Designing a minibinder against a YCII-related domain-containing protein

Target, a YCII-related domain-containing protein: MKFMTLVKSPEPAPIEGPPQALFDAIMRLGAEAEAAGVLVEQGGLLPTGKGALMMVDPKGNISTIDGPFSETKEVIGGYAIYNVASREDILYWSRRFAQLHVDHWPGFAFTIEIRQMFYQAQGEGK

Starting binder: SELDRQEDEAVARFERVARRFERDARRAKRARLAAGRPHGLSRAERRLERKFMRDVRQIIAEAPPAAAQFLMFNAGRVLNNARR

All structures and binding effects here are computed, not measured.

1. Q: What is the effect of the binder mutation Asn74Leu on binding to the target? A: Neutral: predicted binding is about the same, and the starting binder remains the current lead. In helix 3, Asn74 hydrogen-bonds to the backbone of target Gly44. Leucine cannot form that bond but rests against the same glycine, while binder Arg77 gains a salt bridge to target Glu41. The new contacts may offset the loss.

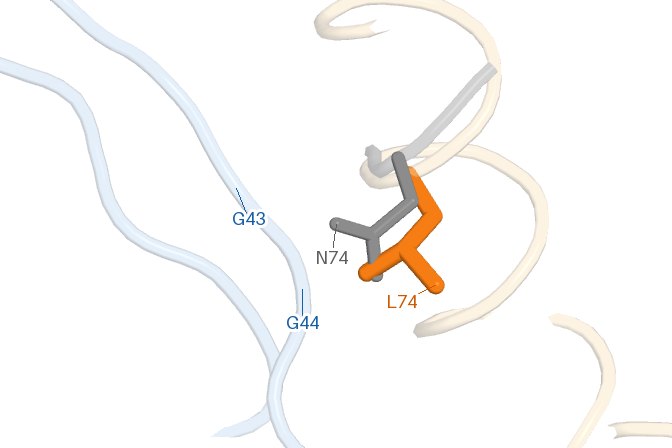
Asn74Leu, with the old side chain in gray, the new one in orange, and target Gly43 and Gly44 in blue. Only one of the repeated predictions is pictured each time, with dashes for its possible hydrogen bonds; the discussion ignores those that don't recur across predictions.

2. Q: How would you characterise the impact of Glu7Lys and Arg77Pro on the bound state? A: The modelled bound state is destabilised, so neither is kept. In helix 1, Lys7 meets target Pro47, which Glu7 only brushes. In helix 3, Pro77 keeps arginine's contact with target Gln42, but binder Phe73 and Asn80 lose their hydrogen bonds to that residue. Proline lacks a backbone NH and may distort the helix, though neither mutation is tested alone.

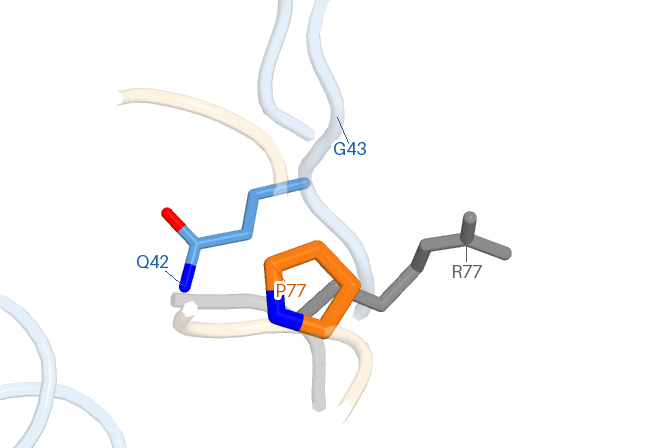
Arg77Pro beside target Gln42 and Gly43.

3. Q: Should the Asn80His mutant bind the target worse than the current lead? A: No, it is expected to bind about as well, and the lead stands. Asn80, in helix 3, touches target Glu34 and hydrogen-bonds to target Gln42. Histidine keeps the Glu34 contact, reaches target Leu39 and Val40, and bonds to the Val40 backbone instead. One polar partner apparently substitutes for another.

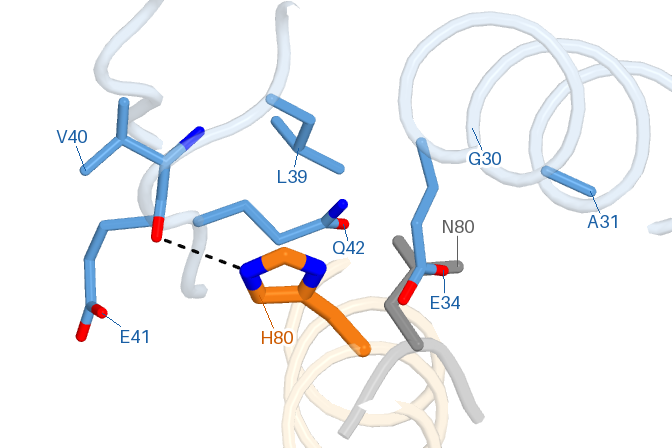
Asn80His among target Glu34, Leu39, Val40 and Gln42.

4. Q: What effect does Asp4Glu have on binding? A: Computed binding is essentially unaltered, so Asp4 stays. This helix 1 residue only grazes target Lys50. Glutamate carries the same charge on a longer side chain and finds no lasting partner, suggesting that the position contributes little.

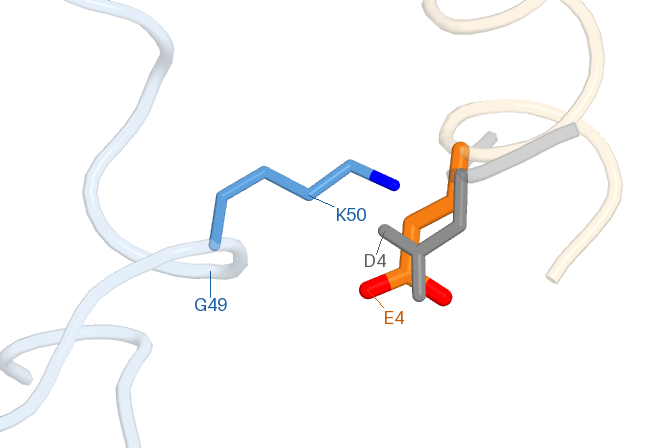
Asp4Glu near target Gly49 and Lys50.

5. Q: How do Ala68Ile and Arg84Phe together affect the bound state? A: It is predicted to be greatly destabilised, and both are dropped. Ala68, in helix 3, sits against target Pro18. Arg84, in the terminal loop, forms a salt bridge with target Glu34 and hydrogen-bonds to the backbone of target Leu39 and Val40. The mutant cannot be placed reliably on the target. Phenylalanine cannot supply arginine's polar bonds and isoleucine may crowd Pro18, so either or both could be responsible.

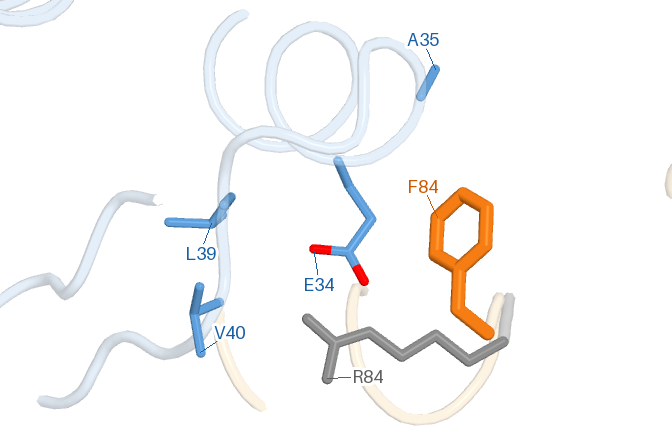
Arg84Phe with target Glu34, Ala35, Leu39 and Val40.

6. Q: Would Met53Phe bind worse than the current lead? A: Yes, it is predicted to bind worse, so Met53 stays. From helix 2, methionine lies against target Phe23 and Met27, whereas phenylalanine touches only Met27. Both are hydrophobic, so shape probably matters: a flexible chain may follow this surface better than a rigid ring.

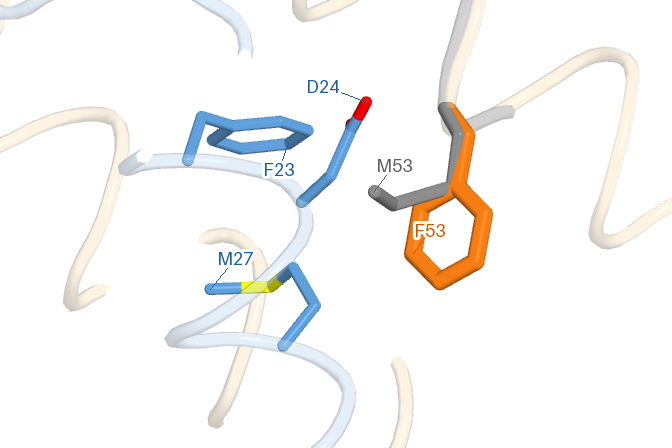
Met53Phe facing target Phe23, Asp24 and Met27.

7. Q: How would you describe the effect of Met72Leu on binding? A: Neutral: modelled binding hardly changes, and the mutation is not adopted. Met72, in helix 3, nestles against target Phe23 and Ile26. Leucine keeps these contacts and adds target Met27. The patch seems to accept either medium-sized hydrophobic side chain, and an added contact need not bring a benefit.

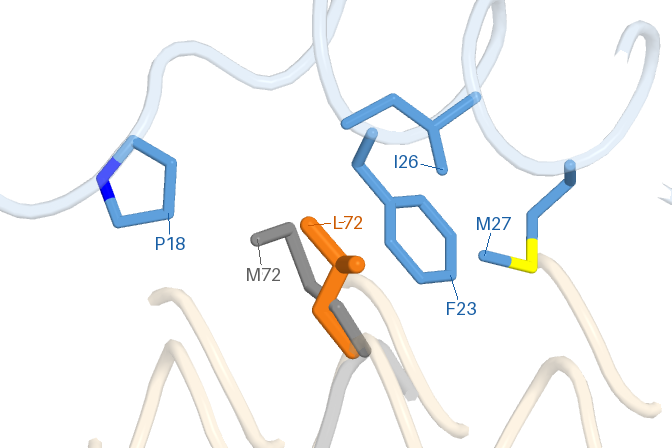
Met72Leu with target Pro18, Phe23, Ile26 and Met27.

8. Q: What is the impact of Asp4Pro on the bound state? A: Its computed stability is about the same, so the current lead is unchanged. Proline, like aspartate, makes only glancing contact with target Lys50. It is often tolerated in the first turn of a helix, which, along with the marginal contact, may explain the result in helix 1.

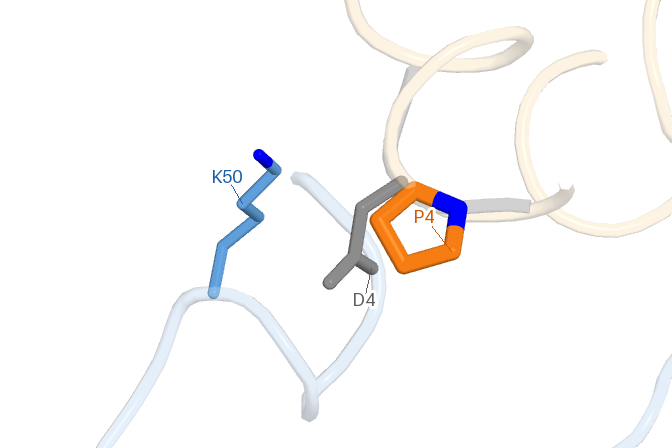
Asp4Pro near target Lys50.

9. Q: Should Arg77Phe bind less well than the current lead? A: Yes, weaker binding is expected, and Arg77 is retained. Arginine leans on target Gln42 from helix 3, but the mutant has no dependable bound structure to compare. A nonpolar ring may be a poor match for the polar target strand carrying Glu41 and Gln42.

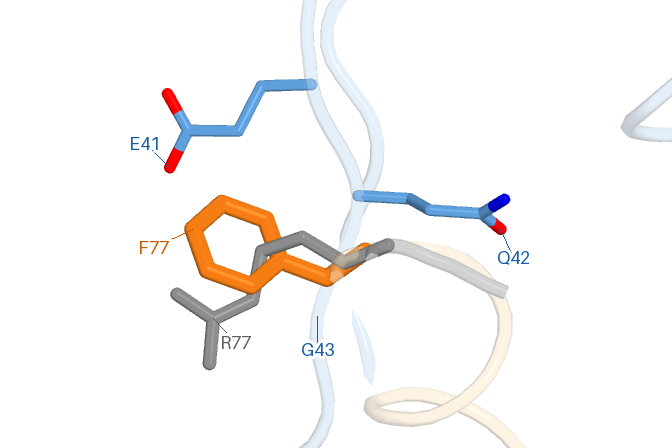
Arg77Phe alongside target Glu41, Gln42 and Gly43.

10. Q: What is the combined effect of Phe73Asp and Arg84Asn on binding? A: Unfavourable: predicted binding suffers, and neither is kept. Phe73, in helix 3, contacts target Val7, Gly43, Gly44, Gly78 and Phe97, while terminal Arg84 pairs with target Glu34. The mutant's placement is uncertain. Aspartate could put a charge in a largely nonpolar site, and asparagine lacks arginine's reach and charge, but their effects cannot be separated.

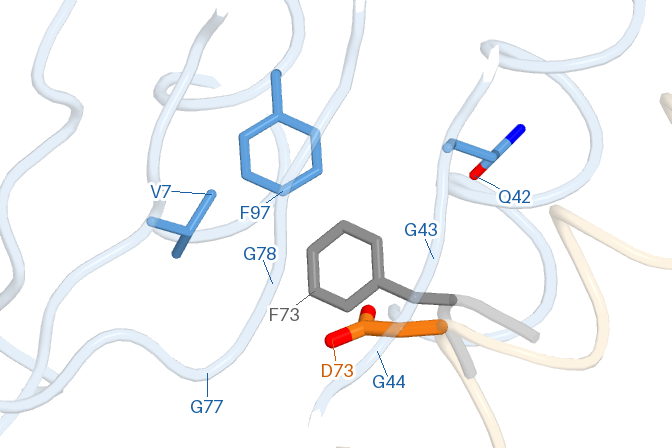
Phe73Asp among target Val7, Gly43, Gly44, Gly78 and Phe97.

11. Q: How would you characterise the impact of Gly76His on the bound state? A: The modelled bound state is severely destabilised, so Gly76 stays. This helix 3 glycine lies just within reach of target Met27 and Gln42. No trustworthy arrangement emerges with histidine, so contacts cannot explain the result. Plausibly, the helix passes too close to the target to leave room for a ring.

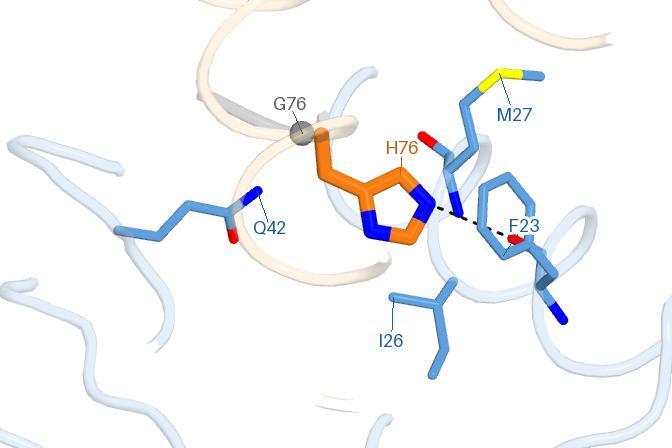
Gly76His with target Phe23, Ile26, Met27 and Gln42.

12. Q: Should the Phe73Gly mutant bind worse than the current lead? A: No, it is predicted to bind better and becomes the current lead. Without the ring, this helix 3 position loses target Val7, Gly78 and Phe97 and only skims target Gln42, Gly43 and Gly44. Binder Val11 gains contact with target Leu46, while binder Phe70 loses target Pro47. These contacts do not readily explain the gain. Removing bulk, without adding a charge as aspartate does, may let the helix settle more comfortably against the target strand.

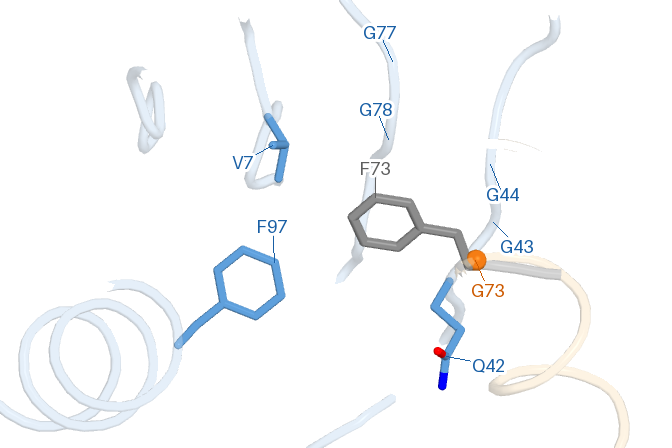
Phe73Gly among target Val7, Gln42, Gly43, Gly44 and Phe97.

13. Q: What does Asn80Phe do to binding? A: Predicted binding suffers badly, and Asn80 stays. The ring keeps asparagine's contact with target Glu34 and adds target Leu39 and Val40, while the salt bridge to Glu34 passes from binder Arg84 to binder Arg83. Histidine, tolerated in the starting binder, reaches the same residues but also forms a hydrogen bond. The cost may therefore come from lost polarity or the displacement of Arg84, more than from having a ring.

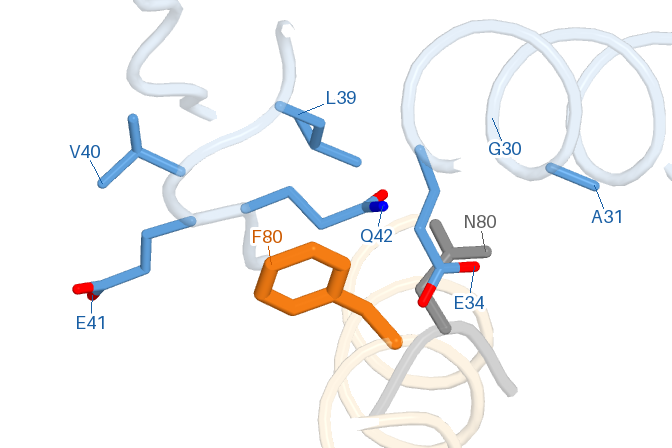
Asn80Phe beside target Glu34, Leu39, Val40 and Gln42.

14. Q: How does Gln69Asn affect the bound state? A: The computed bound state is stabilised, and this mutant becomes the current lead. Gln69, in helix 3, hydrogen-bonds to target Ser9 and touches target Gly77. Asparagine keeps only the Gly77 contact, and binder Ile60 now meets target Pro18. The shorter side chain may allow a closer fit that outweighs the lost bond.

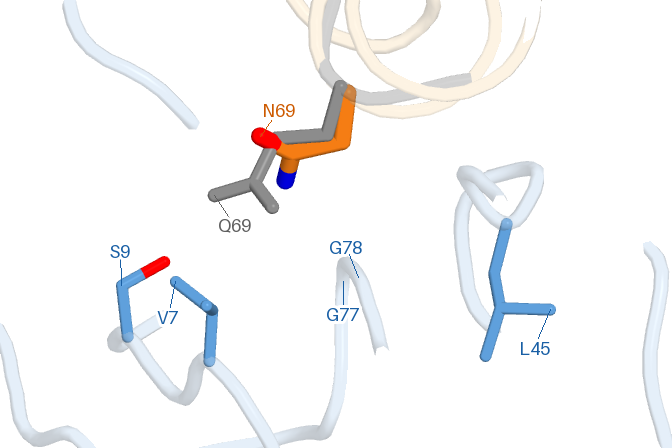
Gln69Asn with target Val7, Ser9, Leu45, Gly77 and Gly78.

15. Q: Would Arg57Val bind the target worse than the current lead? A: Yes, it is expected to bind worse, so Arg57 is kept. In helix 2, arginine lies along target Gln20 and Phe23 and forms a salt bridge with target Asp24. Short, uncharged valine preserves the packing but not the bridge, which points to the charge pair as the useful feature.

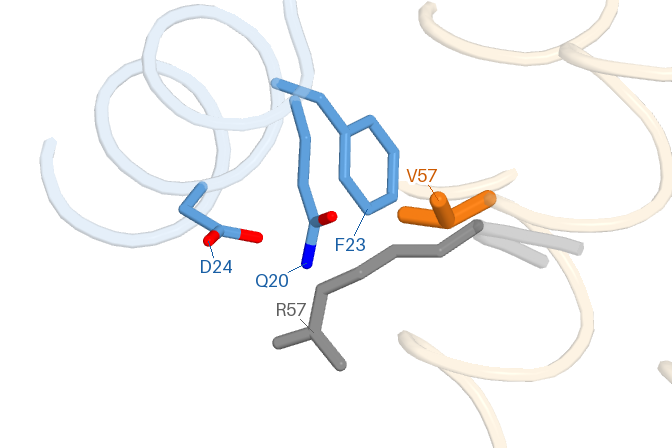
Arg57Val facing target Gln20, Phe23 and Asp24.

16. Q: What is the effect of Glu7Ile together with Ile60Leu on binding? A: Favourable: predicted binding improves, and both enter the current lead. In helix 1, Ile7 still touches target Lys50 but gives up glutamate's salt bridge to it. In helix 2, Leu60 keeps target Phe23 and loses target Pro18, while binder Pro65 gains target Gly17. The contacts offer no clear explanation. Leucine generally suits helices better than isoleucine, but neither mutation can be credited alone.

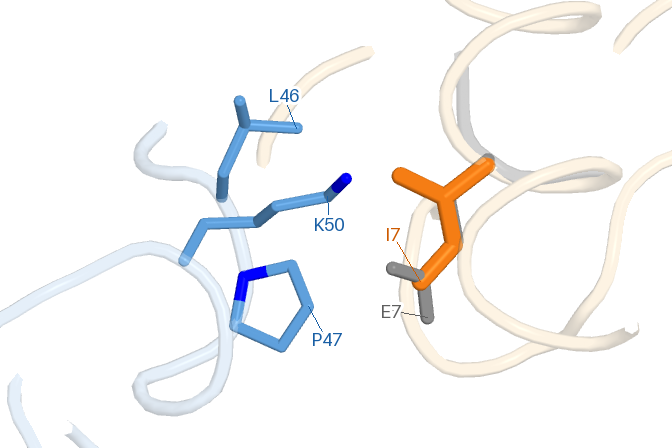
Glu7Ile near target Leu46, Pro47 and Lys50.

17. Q: How would you characterise the impact of Arg57His and Phe70Leu on the bound state? A: It is predicted to be strongly destabilised, and neither is carried forward. In helix 2, His57 replaces the salt bridge to target Asp24 with a hydrogen bond and loses the backbone hydrogen bond with target Gln20. In helix 3, Leu70 still touches target Leu45 and Leu46, but loses target Gly44 and the backbone-to-backbone bond with Leu45. Both sites may contribute, in unknown shares.

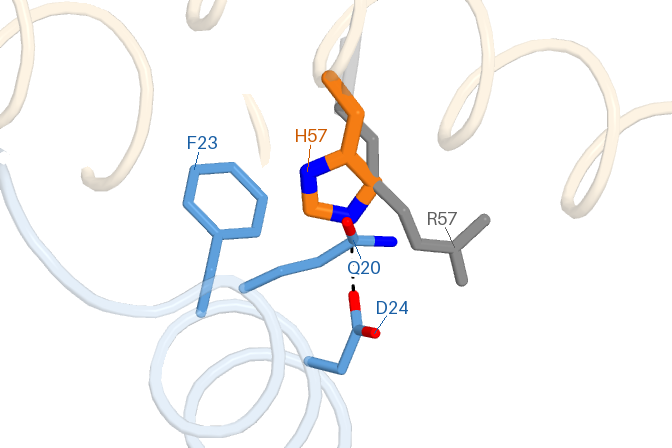
Arg57His beside target Gln20, Phe23 and Asp24.

The best design overall is mutant 16, which carries Glu7Ile, Ile60Leu, Gln69Asn and Phe73Gly. It is predicted to bind far better than the starting binder, and its interface is modelled with confidence.

Final binder: SELDRQIDEAVARFERVARRFERDARRAKRARLAAGRPHGLSRAERRLERKFMRDVRQILAEAPPAAANFLMGNAGRVLNNARR

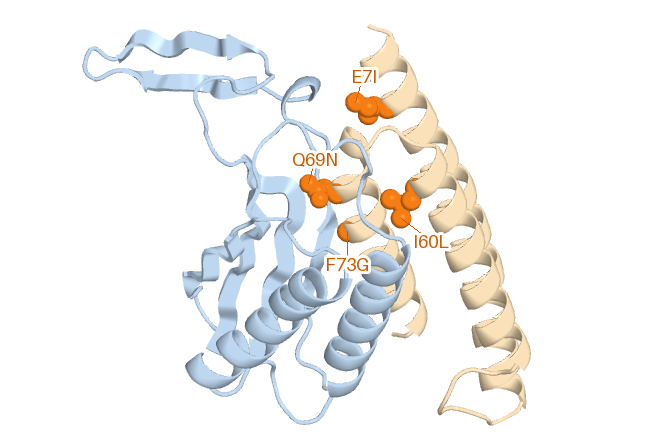
The final complex, with the target in pale blue, the binder in pale orange, and side chains that differ from the start as orange spheres.

The predictions favour a binder that covers the target's hydrophobic Phe23 and Met27 with Met53, Val56, Leu60, Met72, Ala75 and Leu79. Methionine is preferred to phenylalanine at binder position 53, while 72 also accepts leucine. Along the target's glycine-rich strands, they favour compact binder residues: asparagine at 69 and glycine at 73 and 76. Binder Phe70 lies across target Gly44, Leu45 and Leu46.

Around this core, the predictions favour polar side chains: binder Arg57 for target Asp24, binder Arg77 for target Glu41 and Gln42, and a hydrogen-bonding residue at binder position 80. Binder Arg84 and Asp8 add salt bridges to target Glu34 and Lys50, respectively. Binder positions 4 and 74 tolerate the mutations tried. The predictions argue against histidine at 76, phenylalanine at 77 or 80, and loss of the positive charge at 57. Proline at 77, aspartate at 73, isoleucine at 68, leucine at 70 and replacement of Arg84 also warrant caution, though that evidence comes only from paired mutations.